Editing an antibody Fv against a Pseudonocardia ACT domain-containing protein

The target, an ACT domain-containing protein from Pseudonocardia, or possibly one domain of it: MTAALLPAPTAPDVPEMPDHMSVTVAVTGGLDGVQRVVTLLRGRGYPVRGLTADLADDDTGALGVRLPLTAEEAELLVARLHRLPAVLHATVG

The starting antibody Fv: VH: QVQLVQSGAEVKKPGASVKVSCKAFGYTFTDDFIHWVRQAPGQGLEWVGWIQPGSGDTNYAQKFQGRVTMTRDTSISTAYMELSRLRSDDTAVYYCARGKYYDGFFSIWGQGTMVTVSS VL: DIQMTQSPSSVSASVGDRVTIACRASESVDNEVNWYQQRPGKAPQLLIYAVSFLRSGVPSRFSGSGSGTDFTLTINSLQPEDFATYYCQQDNRWPSTFGGGTKLEIK

A model of the two together, with the target as the first chain:
């Protein structure tokens, strides 16, 4: 009788890895709005892996932020972004 | 199952040192910070400091600076807190807890280690 | 360091009551306040993070509110398992600091 009566794991138990999430942020104030978003991300130590900004209009900008957060962590980030005066809206996606 | 398991209770004399261990299970040990929080009998919670196991970086509350050392051994997923020059008011339950740097709330706690300092 | 002042230090209440616990920060902590429940002899457990986000599995009778310096935890319709000590915590700046606790006792 061997321990093989239990299914052998193919790998040790590993915690669930966070998916890479994209967060889209619309800002006012052009580059100043972008700077305020980046300041929040850097100040709290978020693990940003990709960052894009499109400032085609002086009045508004669009940021894409890619980072390895869980869905719950991404929702908290979105809530923090919405509290910035320069942020028009932010969403996961 | 995610959990933190701590070493057993310690009884020490004033002037000695104590080293408490905290072994992590069920997640990648190097991804998250380990915080240490203590609670004197009948009292509230006091943050001692954190270690980032991936880098070994630490941050200690000023009250403990110079007396506390936090280390880890990533090969056994274990964090350590050493407190030196113990005095009677260091008597407390010492907890380890898991948290992210960007979110400083503690979702998973160890069971606690009672450290008693008495003559 | 940021001081967190909790009130009341204890409260007696009956099952079914609504209880509110207050926490005040010595300076603004934005929306970076968390709440923990601790039963006697047990480690604290996270209830609420970032003022108002309920941890997965926490009953909806718990809610949090506030911003800046003044924060509250509310328990609607107390249950027998809710009799414990509750702590607030700020994580806006290091060192992270806790309130002194509020012990909720059965009347």
């Amino acid at each position: 009788m061997t321990a093989a009566l239990l299914p052998a794991p193919t790998a040790p138990d590993v915690p669930e890895m966070p998916d890479h999430m994209s967060v889209t942020v619309a800002v006012t104030g052009g580059l100043d709005g972008v700077q305020r978003v980046v300041t929040l991300l850097r100040g709290r130590g978020y693990p940003v892996r990709g960052l894009t900004a499109d400032l085609a209009d002086d009045d508004t900008g669009a940021l894409g932020v890619r980072l390895p957060l869980t869905a719950e962590e991404a929702e908290l980030l979105v809530a923090r972004l919405h509290r910035l005066p320069a942020v028009l809206h932010a969403t996961v996606g | 199952q995610v959990q933190l398991v701590q070493s057993g209770a310690e009884v020490k004399k004033p002037g000695a040192s104590v080293k408490v261990s905290c072994k992590a299970f069920g997640y990648t040990f190097t991804d998250d910070f380990i915080h240490w929080v203590r609670q004197a009998p009948g009292q509230g919670l006091e943050w001692v400091g954190w270690i980032q196991p991936g880098s070994g970086d630490t941050n200690y509350a000023q009250k403990f600076q110079g007396r506390v050392t936090m280390t880890r051994d990533t090969s056994i997923s274990t964090a350590y807190m050493e407190l030196s020059r113990l005095r009677s008011d260091d008597t407390a339950v010492y907890y380890c807890a898991r948290g992210k740097y960007y979110d400083g709330f503690f979702s998973i706690w160890g069971q606690g280690t009672m450290v008693t300092v008495s003559s | 360091d940021i001081q967190m002042t909790q009130s009341p230090s204890s409260v007696s209440a009956s099952v079914g009551d609504r209880v509110t616990i207050a926490c005040r920060a010595s300076e603004s902590v934005d929306n970076e306040v968390n709440w923990y429940q601790q039963r006697p002899g047990k480690a604290p457990q996270l209830l609420i993070y970032a003022v108002s986000f309920l941890r997965s599995g926490v009953p909806s009778r718990f809610s949090g509110s506030g911003s800046g310096t003044d924060f509250t935890l509310t328990i609607n319709s107390l249950q027998p398992e809710d009799f414990a000590t509750y702590y607030c915590q700020q994580d806006n700046r290091w060192p992270s600091t806790f309130g002194g606790g509020t012990k909720l006792e059965i009347k």

Numbering runs sequentially along each chain, without an antibody scheme. All structures were predicted, and every binding outcome was computed from their interfaces rather than measured.

The target site combined charged helical residues (Arg44, Glu73, Arg80, Arg83), nonpolar helical residues (Leu76, Ala79) and loop residues (Gly45, Tyr46, Pro47, Leu69). Initially, VH Tyr102 in CDR-H3 lay against the loops, VH Asp103 paired with Arg80, and VL Glu32 paired with Arg44 and Arg80. VH Phe105 and VL Tyr49, Ala50 and Phe53 surrounded Leu76. Each candidate was made from the best design so far, the incumbent, and compared with it.

The first candidate carried VH S55N, K100R and Y102F, and predicted affinity rose. Lys100 had only grazed target Glu73, whereas Arg100 formed a salt bridge with it. Phe102 kept most of the tyrosine's packing but, lacking a hydroxyl, lost the hydrogen bond to Glu73. VH Asp103 also ceased to crowd that like charge, while position 55 made no steady contact. Better charge pairing plausibly helped, although no edit was isolated. This became the incumbent.

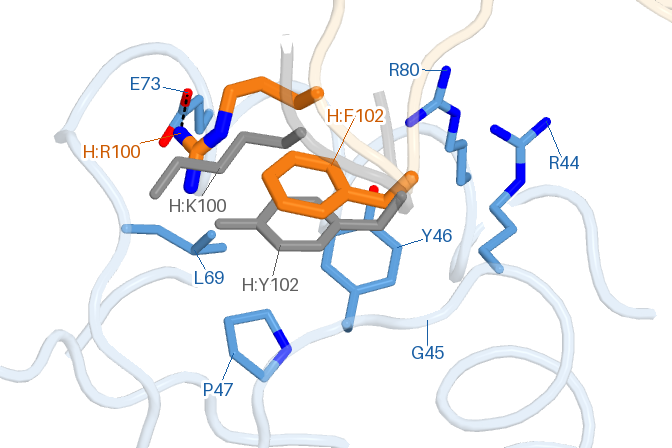
VH Y102F and K100R, with old side chains gray, new ones orange, and target residues including Arg44, Tyr46 and Glu73 blue. Only one of the repeated predictions is pictured each time, with dashes for its possible hydrogen bonds; the description keeps to bonds found in a majority of the models.

With VL N31I and F53L, predicted affinity fell. In CDR-L1, Ile31 traded a hydrogen bond to target Arg83 for added packing against Ala79 and Arg80. In CDR-L2, Phe53 had spanned target Glu75, Leu76 and Ala79, but the smaller leucine reached only Leu76. Either loss could have mattered.

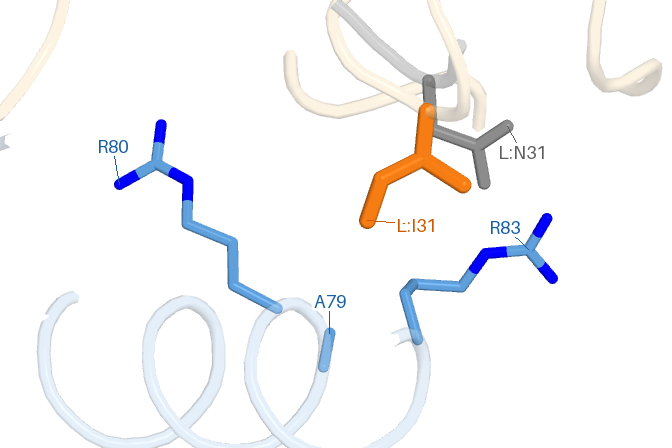
VL N31I beside target Ala79, Arg80 and Arg83.

VH Q52E and F102Y with VL P95S were strongly disfavored by the calculation. The restored Tyr102 regained its hydrogen bond to target Glu73 but lost its backbone bond to Arg80. VL Asn31 lost its bond to Arg83, while VL Asp91 gained a salt bridge with Arg44. Neither of the other edited positions touched the target steadily, and these mixed changes did not explain so large a drop.

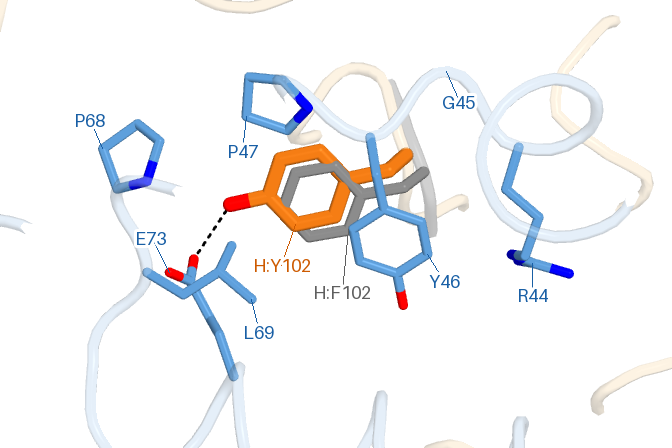
VH F102Y among target Arg44, Tyr46, Pro47, Leu69 and Glu73.

The candidate with VH R100L and Y101K plus VL Y49L was predicted to bind far worse. It could not be placed reliably, so only the former contacts offered clues. Leucine could not keep the salt bridge from Arg100 to target Glu73, and the framework ring of Tyr49 had rested on target Leu76. Tyr101 had only brushed target Arg44.

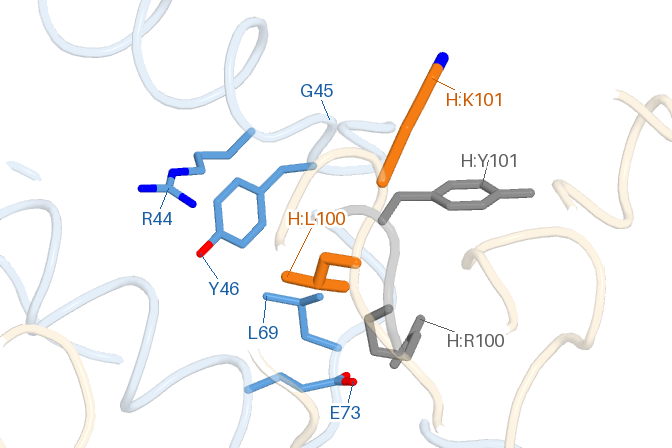
VH R100L and Y101K with target Arg44, Tyr46 and Glu73.

Predicted affinity fell sharply with VH F102M and D103W, and no dependable binding geometry emerged. A flexible chain replaced the ring that had covered target Tyr46, Pro47 and Leu69, and a bulky neutral group replaced the acid paired with Arg80. Lost packing, lost charge or crowding could each have contributed.

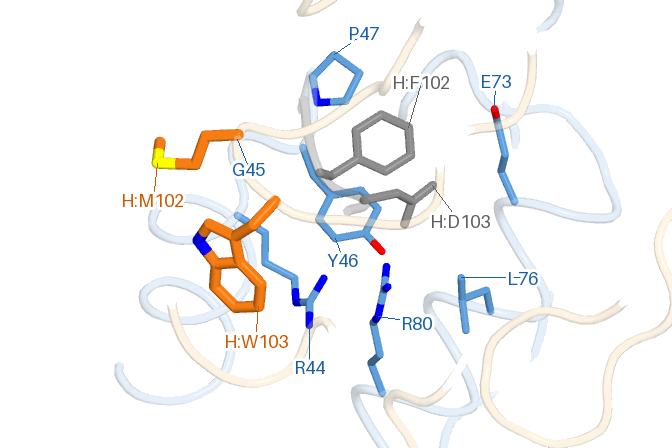
VH F102M and D103W laid onto the incumbent's pose, near target Tyr46, Pro47 and Arg80.

The calculation strongly disfavored VH G26M with F105T, leaving the pose uncertain. Gly26 in CDR-H1 had made no lasting contact, whereas Phe105 had leaned on target Leu76. Small, polar threonine would probably cover that leucine poorly, though replacing glycine might also have disturbed CDR-H1.

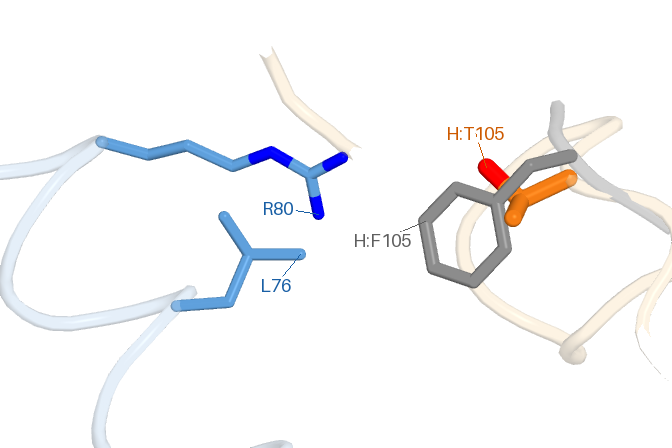
VH F105T overlaid on the incumbent's pose, beside target Leu76 and Arg80.

VH F102I and D103S together with VL E32L lowered predicted affinity greatly. Ile102 held target Arg44 and Gly45 but lacked the ring's wider reach. Ser103 and Leu32 still contacted target Arg80, yet the salt bridges of both former acids were gone. The pose shifted, with CDR-H3 gaining other loop contacts as VL lost contacts with Leu76 and Arg83. Neutral groups seemed poor substitutes for acids facing arginines.

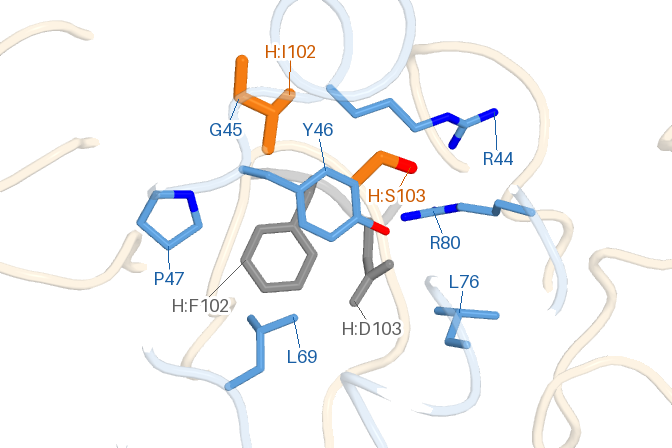
VH F102I and D103S near target Arg44, Gly45 and Arg80.

A candidate bearing VH D103E and VL F53Y was predicted to bind much worse. Glu103, one methylene longer than aspartate, exchanged the salt bridge to target Arg80 for a backbone hydrogen bond and approached the like charge of Glu73. Tyr53 retained only target Glu75, and VL Tyr49 left Leu76. New bonds from VL Asp91 to Arg44 did not compensate. Charge placement and nonpolar coverage probably both suffered.

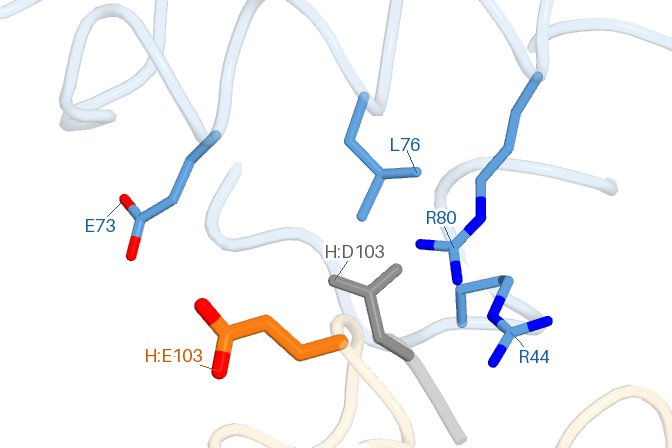
VH D103E with target Arg44, Glu73, Leu76 and Arg80.

After VL N31W and E32Y, predicted affinity dropped steeply. Trp31 lay against target Arg83 without the asparagine's hydrogen bond. Tyr32 touched target Arg44, but the glutamate's salt bridges to Arg44 and Arg80 vanished, and the binder moved. Aromatic packing apparently could not replace these polar interactions.

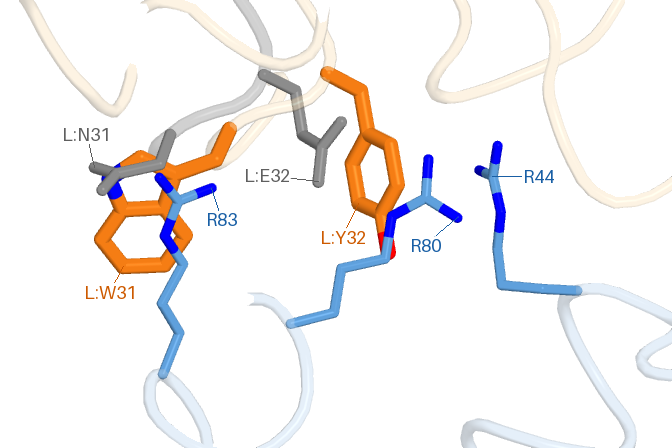
VL E32Y and N31W beside target Arg44, Arg80 and Arg83.

VH D103Y with VL Y49N was heavily disfavored by the calculation. Without a trustworthy pose, the new contacts were unknown. The edits removed an acidic partner of target Arg80 and an aromatic partner of Leu76, and either loss was a plausible cause.

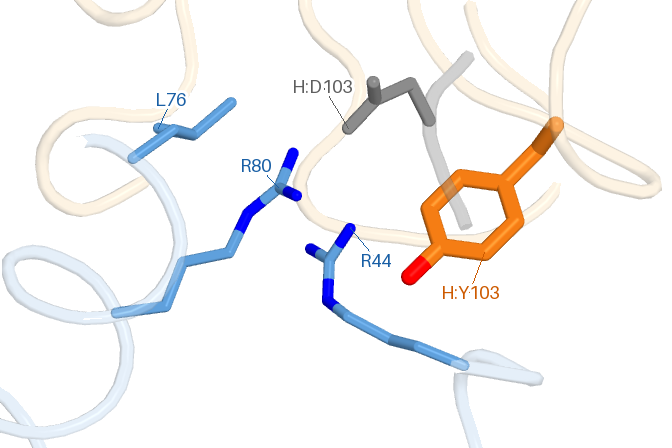
VH D103Y placed on the incumbent's pose, near target Arg44, Leu76 and Arg80.

The candidate with VL N31I and N92Y was predicted to bind better. Ile31 gave up the hydrogen bond to target Arg83 but stayed against it and added Ala79, a suitable nonpolar neighbor. Position 92 in CDR-L3 had no steady contact before or after, so the credit could not be assigned. Both edits entered the incumbent.

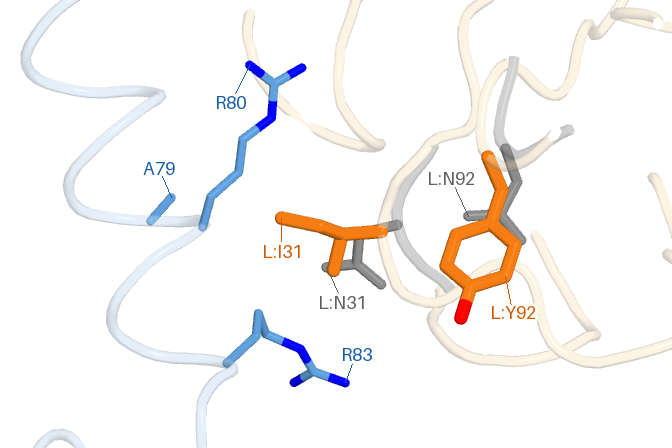
VL N31I and N92Y with target Ala79, Arg80 and Arg83.

VL F53L and S56Y lowered predicted affinity. Tyr56 made a backbone hydrogen bond to target Glu72, which serine had scarcely reached. However, Leu53 lost target Glu75 and Ala79, and VL Ala50 lost Leu76. Both candidates containing F53L had now fared worse, suggesting that the broad ring suited this helix.

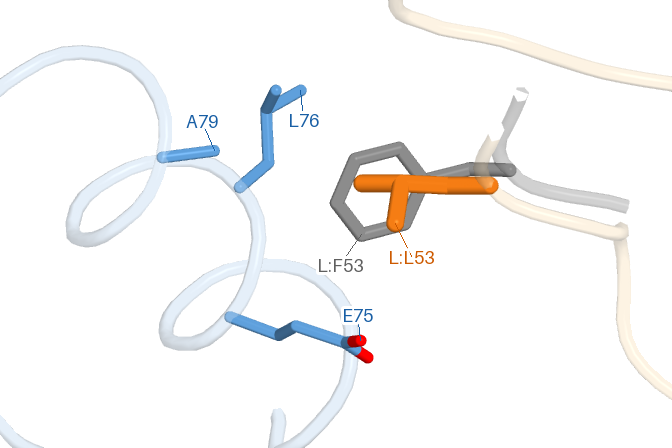
VL F53L beside target Glu75, Leu76 and Ala79.

With VH F102L and VL F53H, predicted affinity fell a long way, and the complex could not be modelled with confidence. Leucine offered less surface for the target loops that Phe102 had covered. Histidine was smaller and more polar than Phe53, probably a poorer match for target Leu76 and Ala79.

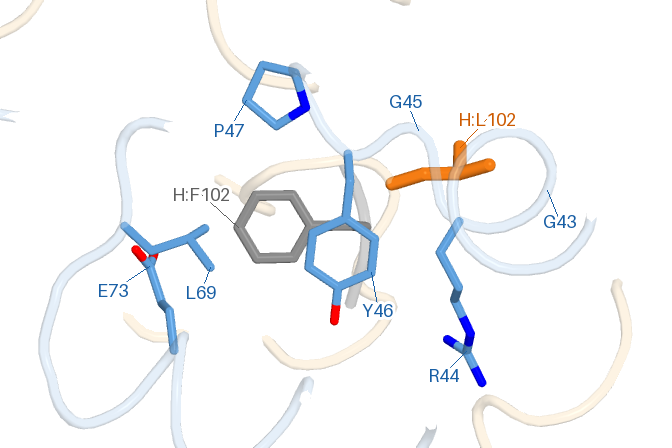
VH F102L among target Arg44, Tyr46, Pro47 and Leu69.

The calculation disfavored VH Y101F with D103S. Tyr101 had rested on target Gly45, whereas Phe101 merely skimmed Arg44. Ser103 replaced the salt bridge to target Arg80 with a backbone hydrogen bond. VH Phe105 and VL Ala50 and Phe53 also lost Leu76, so the cost may have involved both charge and packing.

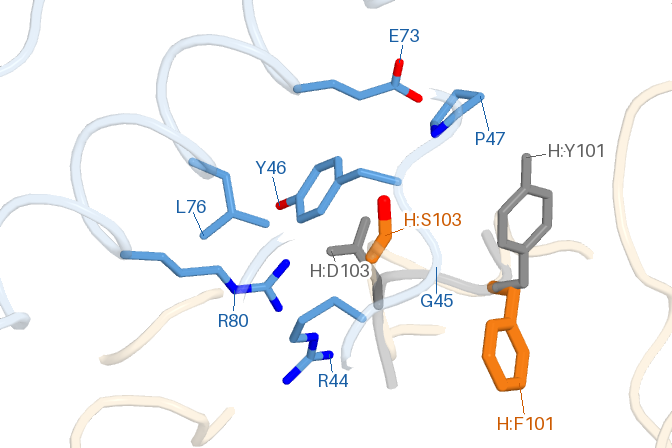
VH D103S and Y101F near target Arg44, Gly45, Leu76 and Arg80.

VH Y101F with VL V51A raised predicted affinity. Phe101 extended beyond target Gly45 onto Tyr46, Pro47, Leu69 and Glu73. VH Phe102 ceded Tyr46 and Pro47, settled against Gly45 and formed a backbone-to-backbone hydrogen bond with Arg44, while VH Asp103 added a salt bridge to Arg44. Losing the hydroxyl may have suited the largely nonpolar loops. Position 51 made no steady contact, although an indirect effect remained possible. Both edits were kept.

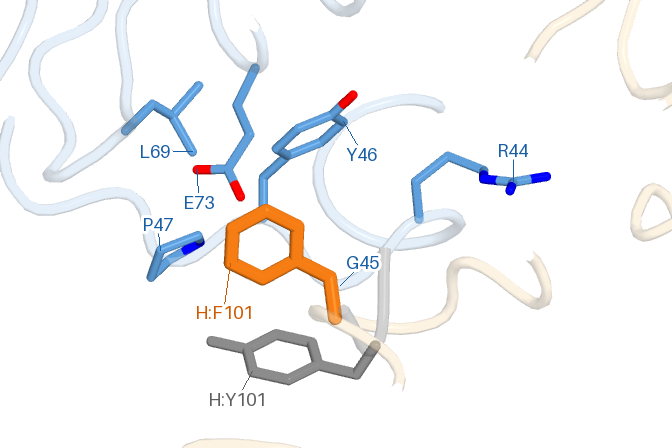
VH Y101F with target Gly45, Tyr46, Pro47, Leu69 and Glu73.

That candidate was the best overall and was predicted to bind far better than the start, with a confidently modelled interface. It carried VH S55N, K100R, Y101F and Y102F, and VL N31I, V51A and N92Y.

The final design: VH: QVQLVQSGAEVKKPGASVKVSCKAFGYTFTDDFIHWVRQAPGQGLEWVGWIQPGNGDTNYAQKFQGRVTMTRDTSISTAYMELSRLRSDDTAVYYCARGRFFDGFFSIWGQGTMVTVSS VL: DIQMTQSPSSVSASVGDRVTIACRASESVDIEVNWYQQRPGKAPQLLIYAASFLRSGVPSRFSGSGSGTDFTLTINSLQPEDFATYYCQQDYRWPSTFGGGTKLEIK

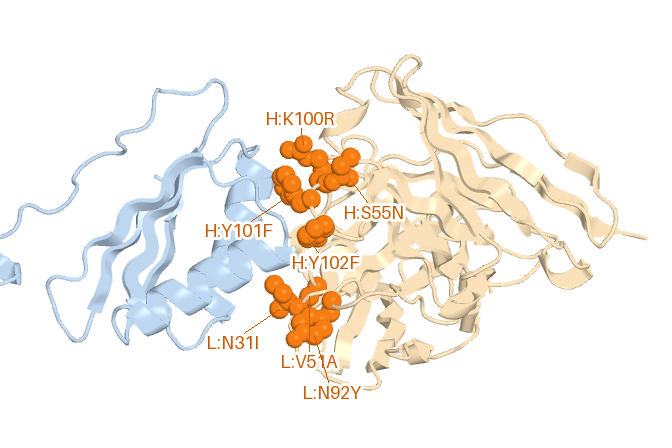
The final complex, with the target pale blue, the binder pale orange and side chains differing from the start as orange spheres.

Overall, the predictions favored closely matched charges beside broad nonpolar packing. VH Arg100 paired with target Glu73, while VH Asp103 and VL Glu32 each engaged Arg44 and Arg80. In the final model, VL Asp91 also paired with Arg44, and VL Asp30 with Arg83, against which nonpolar VL Ile31 rested. Phenylalanines were favored at VH 101 and 102 for Arg44 and the adjoining loops, as were the rings of VH Phe105, VL Tyr49 and VL Phe53 around Leu76.

Because edits always came in groups, preferences at single positions remained inferences. The calculation disfavored candidates that removed the charge at VH 100, VH 103 or VL 32, lengthened the acid at VH 103, replaced interface rings with nonaromatic side chains, or put a more polar ring at VL 53.